# Reading the interface between a minibinder and NrdH-redoxin

A tryptophan just ahead of a Cys-Gly-Tyr-Cys motif marks this site on NrdH-redoxin, a small redox protein from Leucobacter. The binder is a 65-residue miniprotein. All structures here are computed, and each outcome reflects a prediction about the interface, not a measured affinity.

Target sequence: MHVDEGEAREPGTPAAELADYLPRPGSVTVFSAAWCGYCTALKAGLARAGTEVREVMIEEDPAAERIAIAANGGDWLIPTVVFSDGSIRVNPGVRGVSERLQQIDDGV

Starting binder: SRLRRFIRRLKRYFRRNYRRFRRYRGNVVIFRLDGVTVYFDENDRVRFRFDGRQYVIPAEELLAQ

Predicted starting complex, target first:
Amino acid sequence: MHVDEGEAREPGTPAAELADYLPRPGSVTVFSAAWCGYCTALKAGLARAGTEVREVMIEEDPAAERIAIAANGGDWLIPTVVFSDGSIRVNPGVRGVSERLQQIDDGV
Amino acid sequence: SRLRRFIRRLKRYFRRNYRRFRRYRGNVVIFRLDGVTVYFDENDRVRFRFDGRQYVIPAEELLAQ
Repeated sequence: MHVDEGEAREPGTPAAELADYLPRPGSVTVFSAAWCGYCTALKAGLARAGTEVREVMIEEDPAAERIAIAANGGDWLIPTVVFSDGSIRVNPGVRGVSERLQQIDDGV
Repeated sequence: SRLRRFIRRLKRYFRRNYRRFRRYRGNVVIFRLDGVTVYFDENDRVRFRFDGRQYVIPAEELLAQ
């Protein structure tokens, strides 16, 4: 189950920009930073679980920054994970990622 | 100066919100203040860029009167 907020807006809005970051089904996009130990730990855990990860470094990507801020109601937290259906989870851990991937695969 | 005014506003904003921010254990917290993106990192430092220059300030300095 996910909540669709209907965030479509002008070009350059976080909702419009999210499309560029959507992973293939079964993989994830992680908003991260090089100096973020929490982000490194998540990526390592996902690799061990066999989950393909696209890591986006927020310091180099203003659109990713905007998306993450909008997703958290103004508080932006990393690591933040984006799934193929556009759903977003803040620091879900390896188990949280695996669970969401399964939900998406089941059509939920 | 513009920087001094921004830091005064940052201190006020950070003090008001610090309790919420520190509850985000396991995360780096990011917020925007007056068009400036500010990072509160895992080492208790506050980081931002102002007029092309990066600043790193310990959280304890922002919380001090």

Initially, the binder's first strand pairs with a target strand, with backbone hydrogen bonds from Val28 to target Ile78 and from Ile30 to target Trp76. Binder Arg20 and Arg32 form salt bridges with target Asp75 and Glu65, respectively. Every mutation is in the binder, and each mutant is made from and compared with the working design, the best so far.

## Mutant 1

What does Arg20Trp, in the binder's first helix, do?

Result: Predicted affinity decreases. Arg20 forms a salt bridge with target Asp75, whereas the mutant cannot be placed on the target with confidence. Losing the charge pair is a plausible cause, as is tryptophan's bulk.

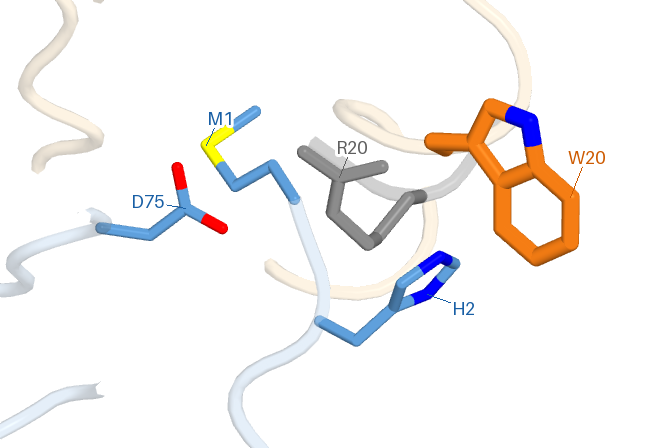
Arg20Trp with target Met1, His2 and Asp75; close-ups show the old side chain in gray, the new one in orange and target residues in blue. Only one of the repeated predictions is pictured each time, with dashes for its possible hydrogen bonds; the description keeps to bonds found in a majority of the models.

## Mutant 2

How does Val28Ile, in the first strand, compare?

Result: Predicted affinity is essentially unchanged. Isoleucine keeps valine's backbone bond and its contacts with target Trp35 and Ile78, and also reaches target Cys36 and Tyr38. The added contacts bring no clear benefit, so Val28 stays.

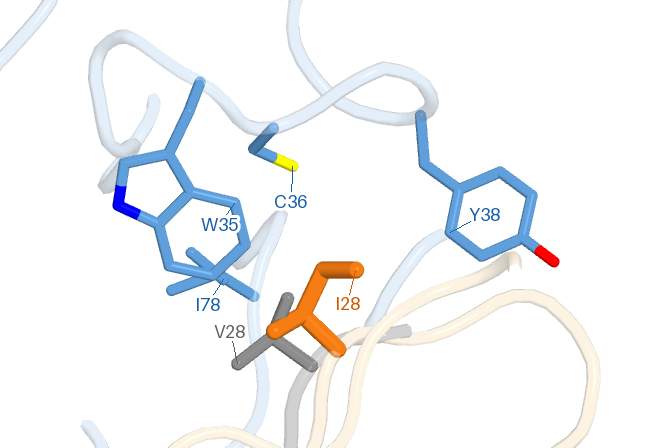
Val28Ile with target Trp35, Cys36, Tyr38 and Ile78.

## Mutant 3

What follows from Gly26Trp/Gln54Asp, in a loop and the fourth strand?

Result: This is a much better predicted binder and becomes the working design. Trp26 keeps glycine's backbone hydrogen bond to target Asn91 and adds a ring against target Tyr38. Asp54 meets target Trp35, where glutamine had no lasting contact. Elsewhere, binder Arg32 gains contact with target Trp76, and binder Tyr39 hydrogen-bonds to target Glu59. Aromatic packing may help, but neither mutation is tested alone.

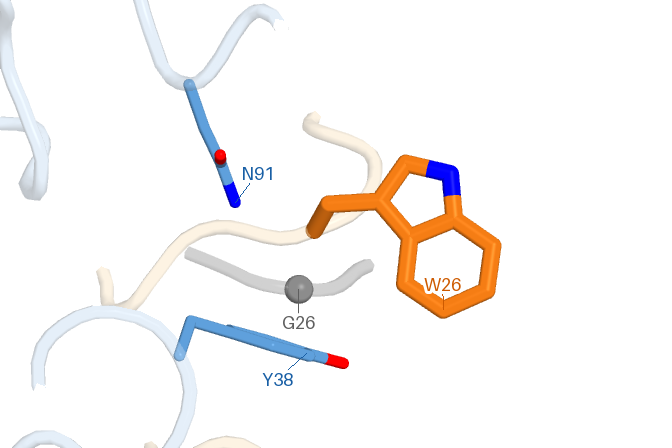
Gly26Trp with target Tyr38 and Asn91.

## Mutant 4

How do the neighboring loop mutations Trp26Gly/Asn27Met fare?

Result: They bring a large predicted loss. Gly26 retains the backbone bond to target Asn91 but gives up target Tyr38. Met27 touches target Leu77, as asparagine did, and adds Asn91. The missing ring is a likely contributor, though both positions change.

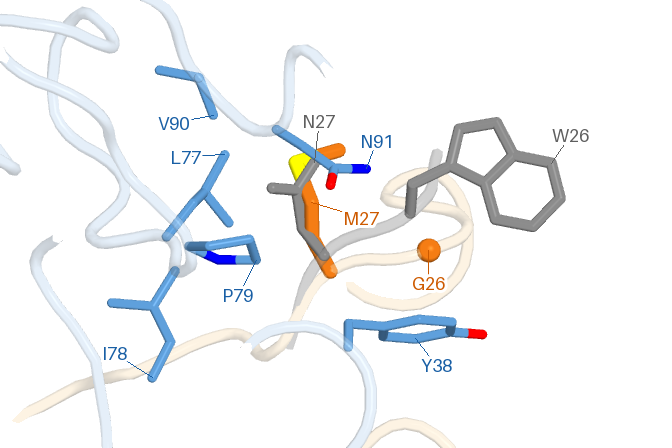
Trp26Gly/Asn27Met with target Tyr38, Leu77, Val90 and Asn91.

## Mutant 5

What happens with Trp26His/Ile30Phe, in the loop and first strand?

Result: Predicted affinity decreases sharply. His26 has the same target partners as tryptophan, Tyr38 and Asn91. Phe30 keeps isoleucine's contacts with target Trp76 and Ile78 and adds Ile58. These contacts hardly explain the loss; histidine may cover less surface, or phenylalanine may crowd the paired strands.

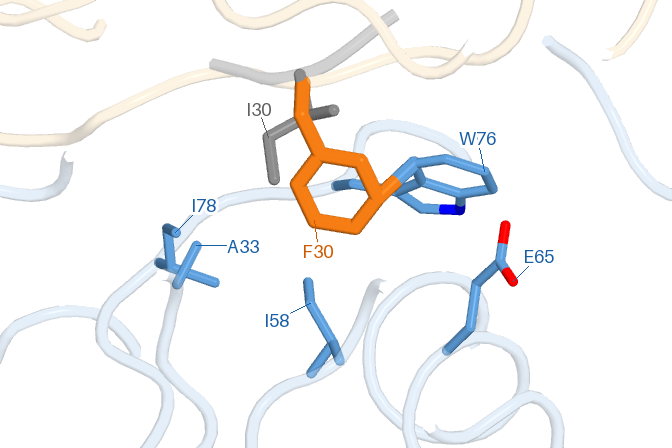
Ile30Phe with target Ala33, Ile58, Glu65, Trp76 and Ile78.

## Mutant 6

What does Asn27Met do by itself?

Result: The mutant is predicted to bind worse. Methionine keeps the contact with target Leu77 and extends to Val90, which does not account for the decline. The loss is smaller than in mutant 4, suggesting that removing Trp26 carries a cost of its own.

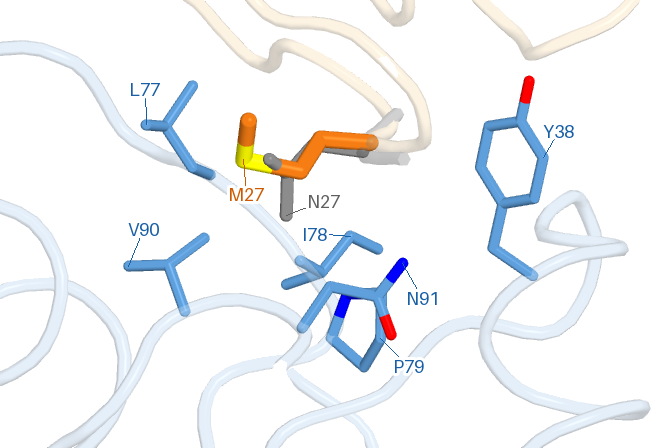
Asn27Met with target Leu77, Val90 and neighboring residues.

## Mutant 7

Where does Trp26Ile/Ile30Met leave the design?

Result: It is a far poorer predicted binder. Trp26 lies against target Tyr38, and Ile30 against target Trp76 and Ile78, but the mutant yields no reliable complex. Losing the aromatic ring or the strand-favoring branched side chain could be responsible.

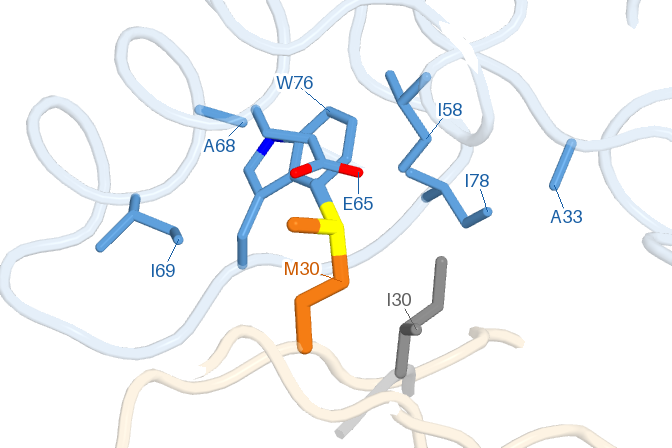
Ile30Met with target Ile58, Trp76, Ile78 and neighboring residues.

## Mutant 8

What is the effect of Glu42Gln, in a binder loop?

Result: There is a predicted loss. Glu42 hydrogen-bonds to the backbone of target Gly37 and touches both Gly37 and Tyr38; glutamine retains only Tyr38. The two side chains are similar in size, so the charged carboxylate is probably the better partner for the backbone at the start of this target helix.

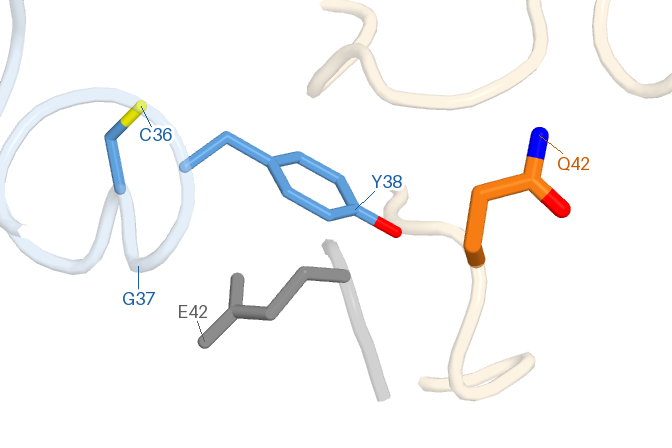
Glu42Gln with target Cys36, Gly37 and Tyr38.

## Mutant 9

How does Val28Leu/Glu42Trp perform?

Result: Predicted affinity decreases. Leu28 reproduces valine's contacts with target Cys36 and Ile78, backbone bond included. Trp42 has no consistent partner, giving up target Gly37 and Tyr38. This fits a need for glutamate at 42, although leucine may share the cost.

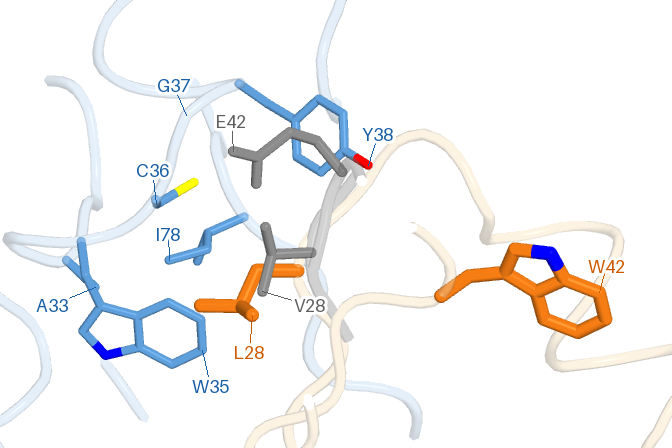
Val28Leu/Glu42Trp with target Cys36, Gly37, Tyr38 and Ile78.

## Mutant 10

What comes of Phe21Leu/Arg32Lys, in the first helix and first strand?

Result: The pair is predicted to bind much worse. Phe21 only grazes target Asp75, and leucine makes no persistent contact. Lys32 preserves the salt bridge with target Glu65 but loses target Trp76; binder Trp26 also loses target Tyr38. Arginine's flat guanidinium may suit the tryptophan ring better, or Phe21 may support the binder's fold.

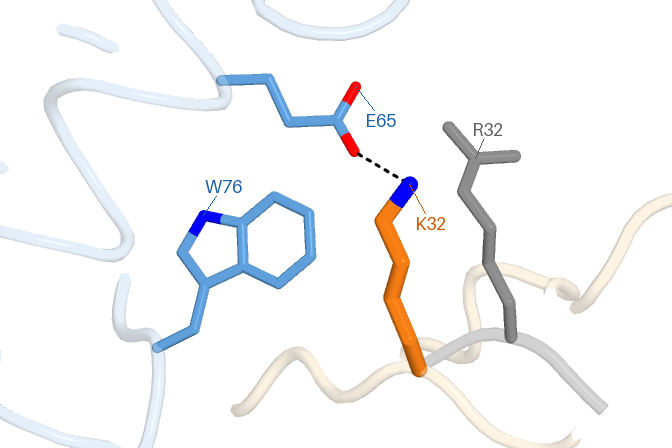
Arg32Lys with target Glu65 and Trp76.

## Mutant 11

How does Arg20Lys/Arg47Gln, in the first helix and third strand, compare?

Result: It is a poorer predicted binder. Lys20 still forms the salt bridge with target Asp75, and Gln47 touches target Trp35 as arginine did. The contacts leave the decline unexplained.

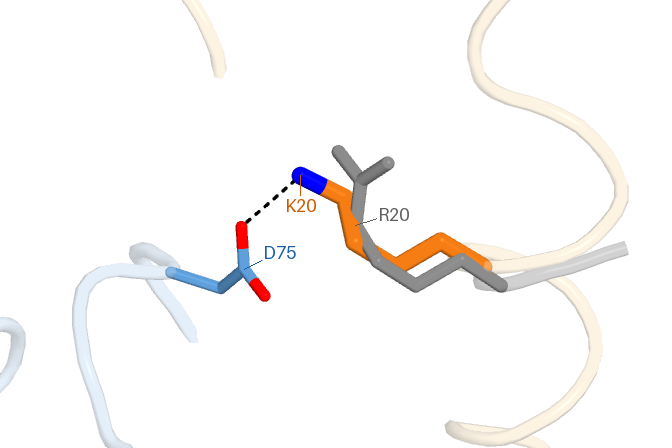
Arg20Lys with target Asp75.

## Mutant 12

What does Thr37Asn, in the second strand, do?

Result: Predicted affinity increases, and Asn37 joins the working design. Threonine only brushes target Trp76, while asparagine settles against it. Its planar amide may fit the ring better than threonine's branched side chain.

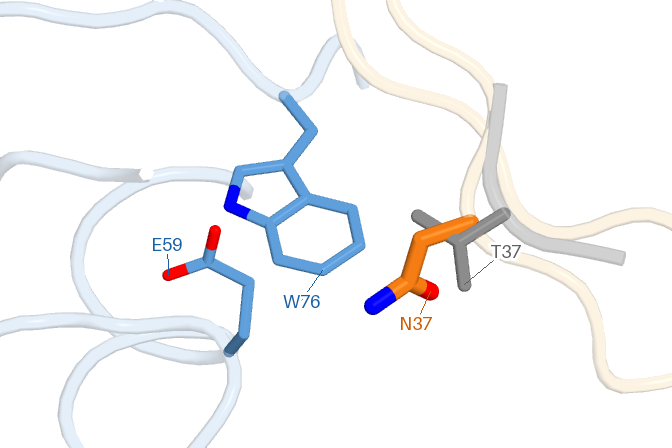
Thr37Asn with target Glu59 and Trp76.

## Mutant 13

What happens with Asn27Met/Arg47Lys?

Result: There is a predicted gain, and both mutations are carried forward. Asn27, which in the working design hydrogen-bonds to the backbone of target Ile78, gives way to methionine against target Leu77 and Val90. Lys47 keeps arginine's contact with target Trp35. Because Asn27Met alone brings a loss in mutant 6, the gain may come from Lys47 or depend on the new setting, including Asn37.

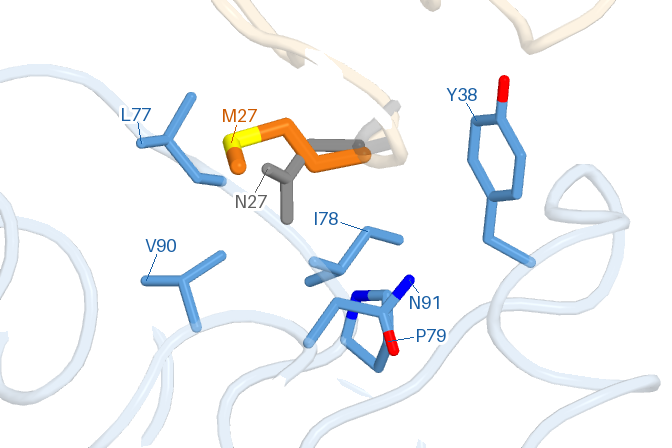
Asn27Met with target Leu77, Ile78, Val90 and neighboring residues.

## Mutant 14

How does Trp26Gly/Lys47Arg fare?

Result: Predicted affinity decreases steeply. Gly26 keeps its backbone bond to target Asn91 but loses target Tyr38, while either residue at 47 touches target Trp35. Binder Tyr39 also loses its hydrogen bond to target Glu59. The pattern again points toward Trp26, without isolating it.

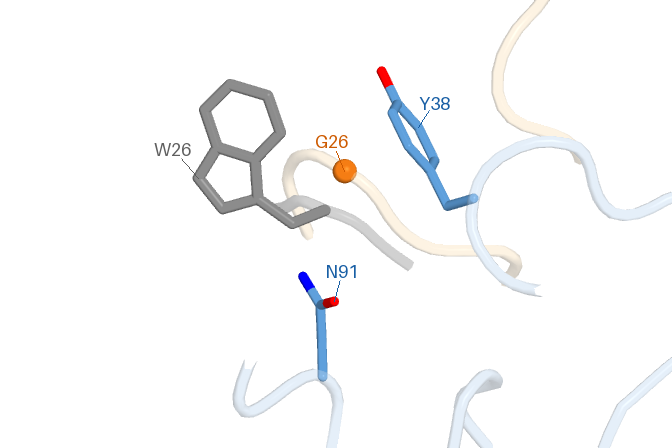
Trp26Gly with target Tyr38 and Asn91.

## Mutant 15

What is the effect of Phe21Met/Arg32Ala?

Result: A large predicted loss follows, with no trustworthy placement of the binder. Alanine cannot supply Arg32's salt bridge to target Glu65 and is probably too short to reach target Trp76. Phe21 has only marginal contact with target Asp75, but replacing it could also disturb the fold.

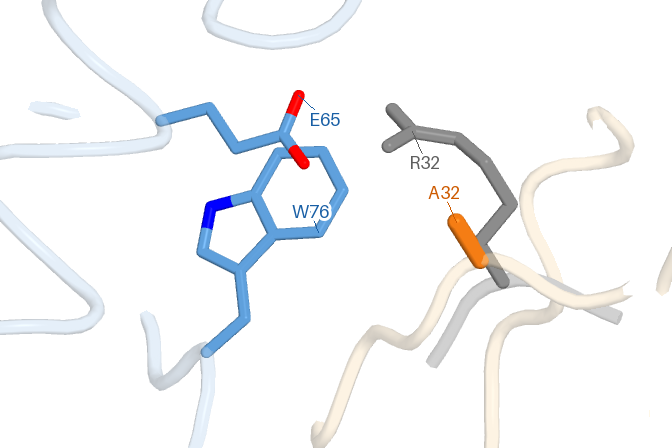
Arg32Ala with target Glu65 and Trp76.

## Mutant 16

What does Trp26Gly/Asp54Gln do?

Result: This mutant is predicted to bind worse. Gly26 merely skims target Tyr38, Pro79 and Asn91, and Gln54 loses target Trp35. Binder Glu42 also lets go of target Gly37. Reversing mutant 3 thus supports the value of that pair, without dividing the credit.

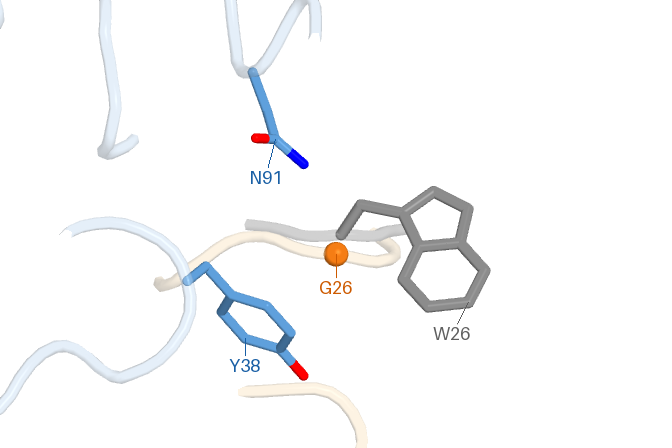
Trp26Gly with target Tyr38 and Asn91.

## Mutant 17

How does Met27Asp/Val28Ile compare?

Result: It is a much poorer predicted binder. Asp27 trades target Leu77 and Val90 for a hydrogen bond to target Asn91. Ile28 keeps valine's contacts, while binder Glu42 loses target Gly37. Since Val28Ile is neutral in mutant 2, a charge beside this hydrophobic patch is the likelier cause.

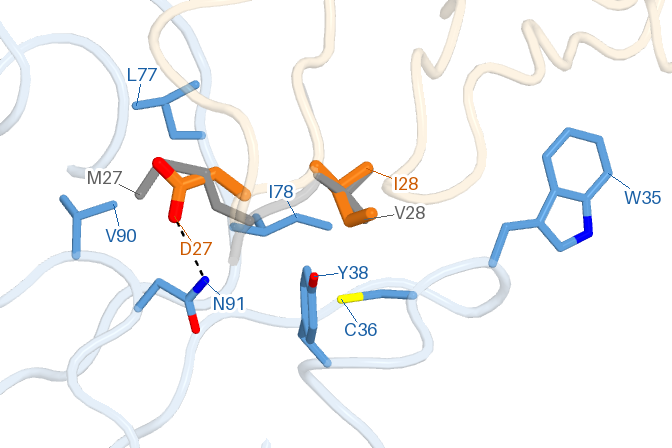
Met27Asp/Val28Ile with target Cys36, Leu77, Ile78, Val90 and Asn91.

## Mutant 18

What follows from Arg32Tyr/Lys47Arg?

Result: Predicted affinity decreases greatly. The binder shifts on the target, and Tyr32 loses target Glu65 and Trp76, only just reaching target Ile69. Arg47 still touches target Trp35, but binder Asn37 leaves target Trp76 for a hydrogen bond to Glu65. Arg32 may help hold the binder in position, though the change at 47 could contribute.

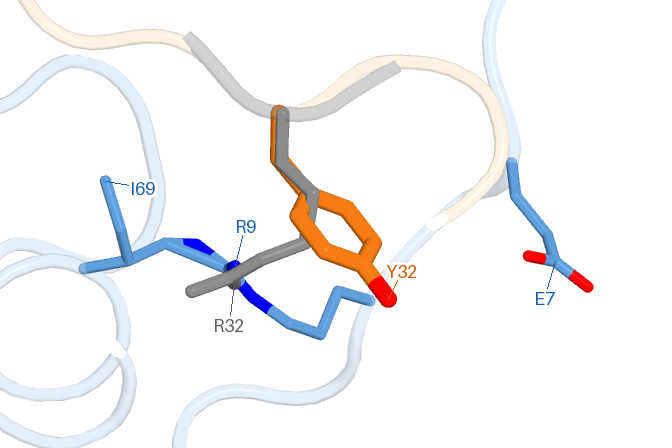
Arg32Tyr, with the old binder laid onto the new pose, beside target Glu7, Arg9 and Ile69.

## What the target wants

The best design is mutant 13, carrying Gly26Trp/Asn27Met/Thr37Asn/Arg47Lys/Gln54Asp. It is predicted to bind far better than the start, with a confidently modelled interface.

Final binder: SRLRRFIRRLKRYFRRNYRRFRRYRWMVVIFRLDGVNVYFDENDRVKFRFDGRDYVIPAEELLAQ

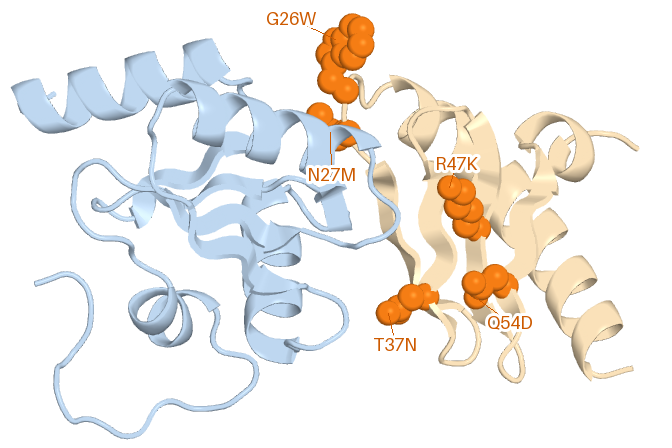
The final complex, with the target in pale blue, the binder in pale orange and side chains that differ from the start as orange spheres.

The predictions favor a binder strand paired with target Trp76 and Ile78, using branched hydrophobic residues: valine or isoleucine at 28 and isoleucine at 30. They favor arginine at 20 for target Asp75, arginine at 32 for target Glu65 and Trp76, and glutamate at 42 for the backbone of target Gly37.

Around the target's aromatic rings, the preferred binder has Trp26 against Tyr38, Asn37 against Trp76, and Tyr39, Lys47 and Asp54 against Trp35. Binder Met27 covers target Leu77 and Val90, though its value appears to depend on context. Among the retained mutations, only Thr37Asn shows a predicted gain on its own.

The predictions disfavor replacing Trp26, Arg20 or Arg32, neutralizing Glu42, and putting aspartate at 27, although much of that evidence comes from double mutants. Extra contacts alone are no assurance of higher predicted affinity.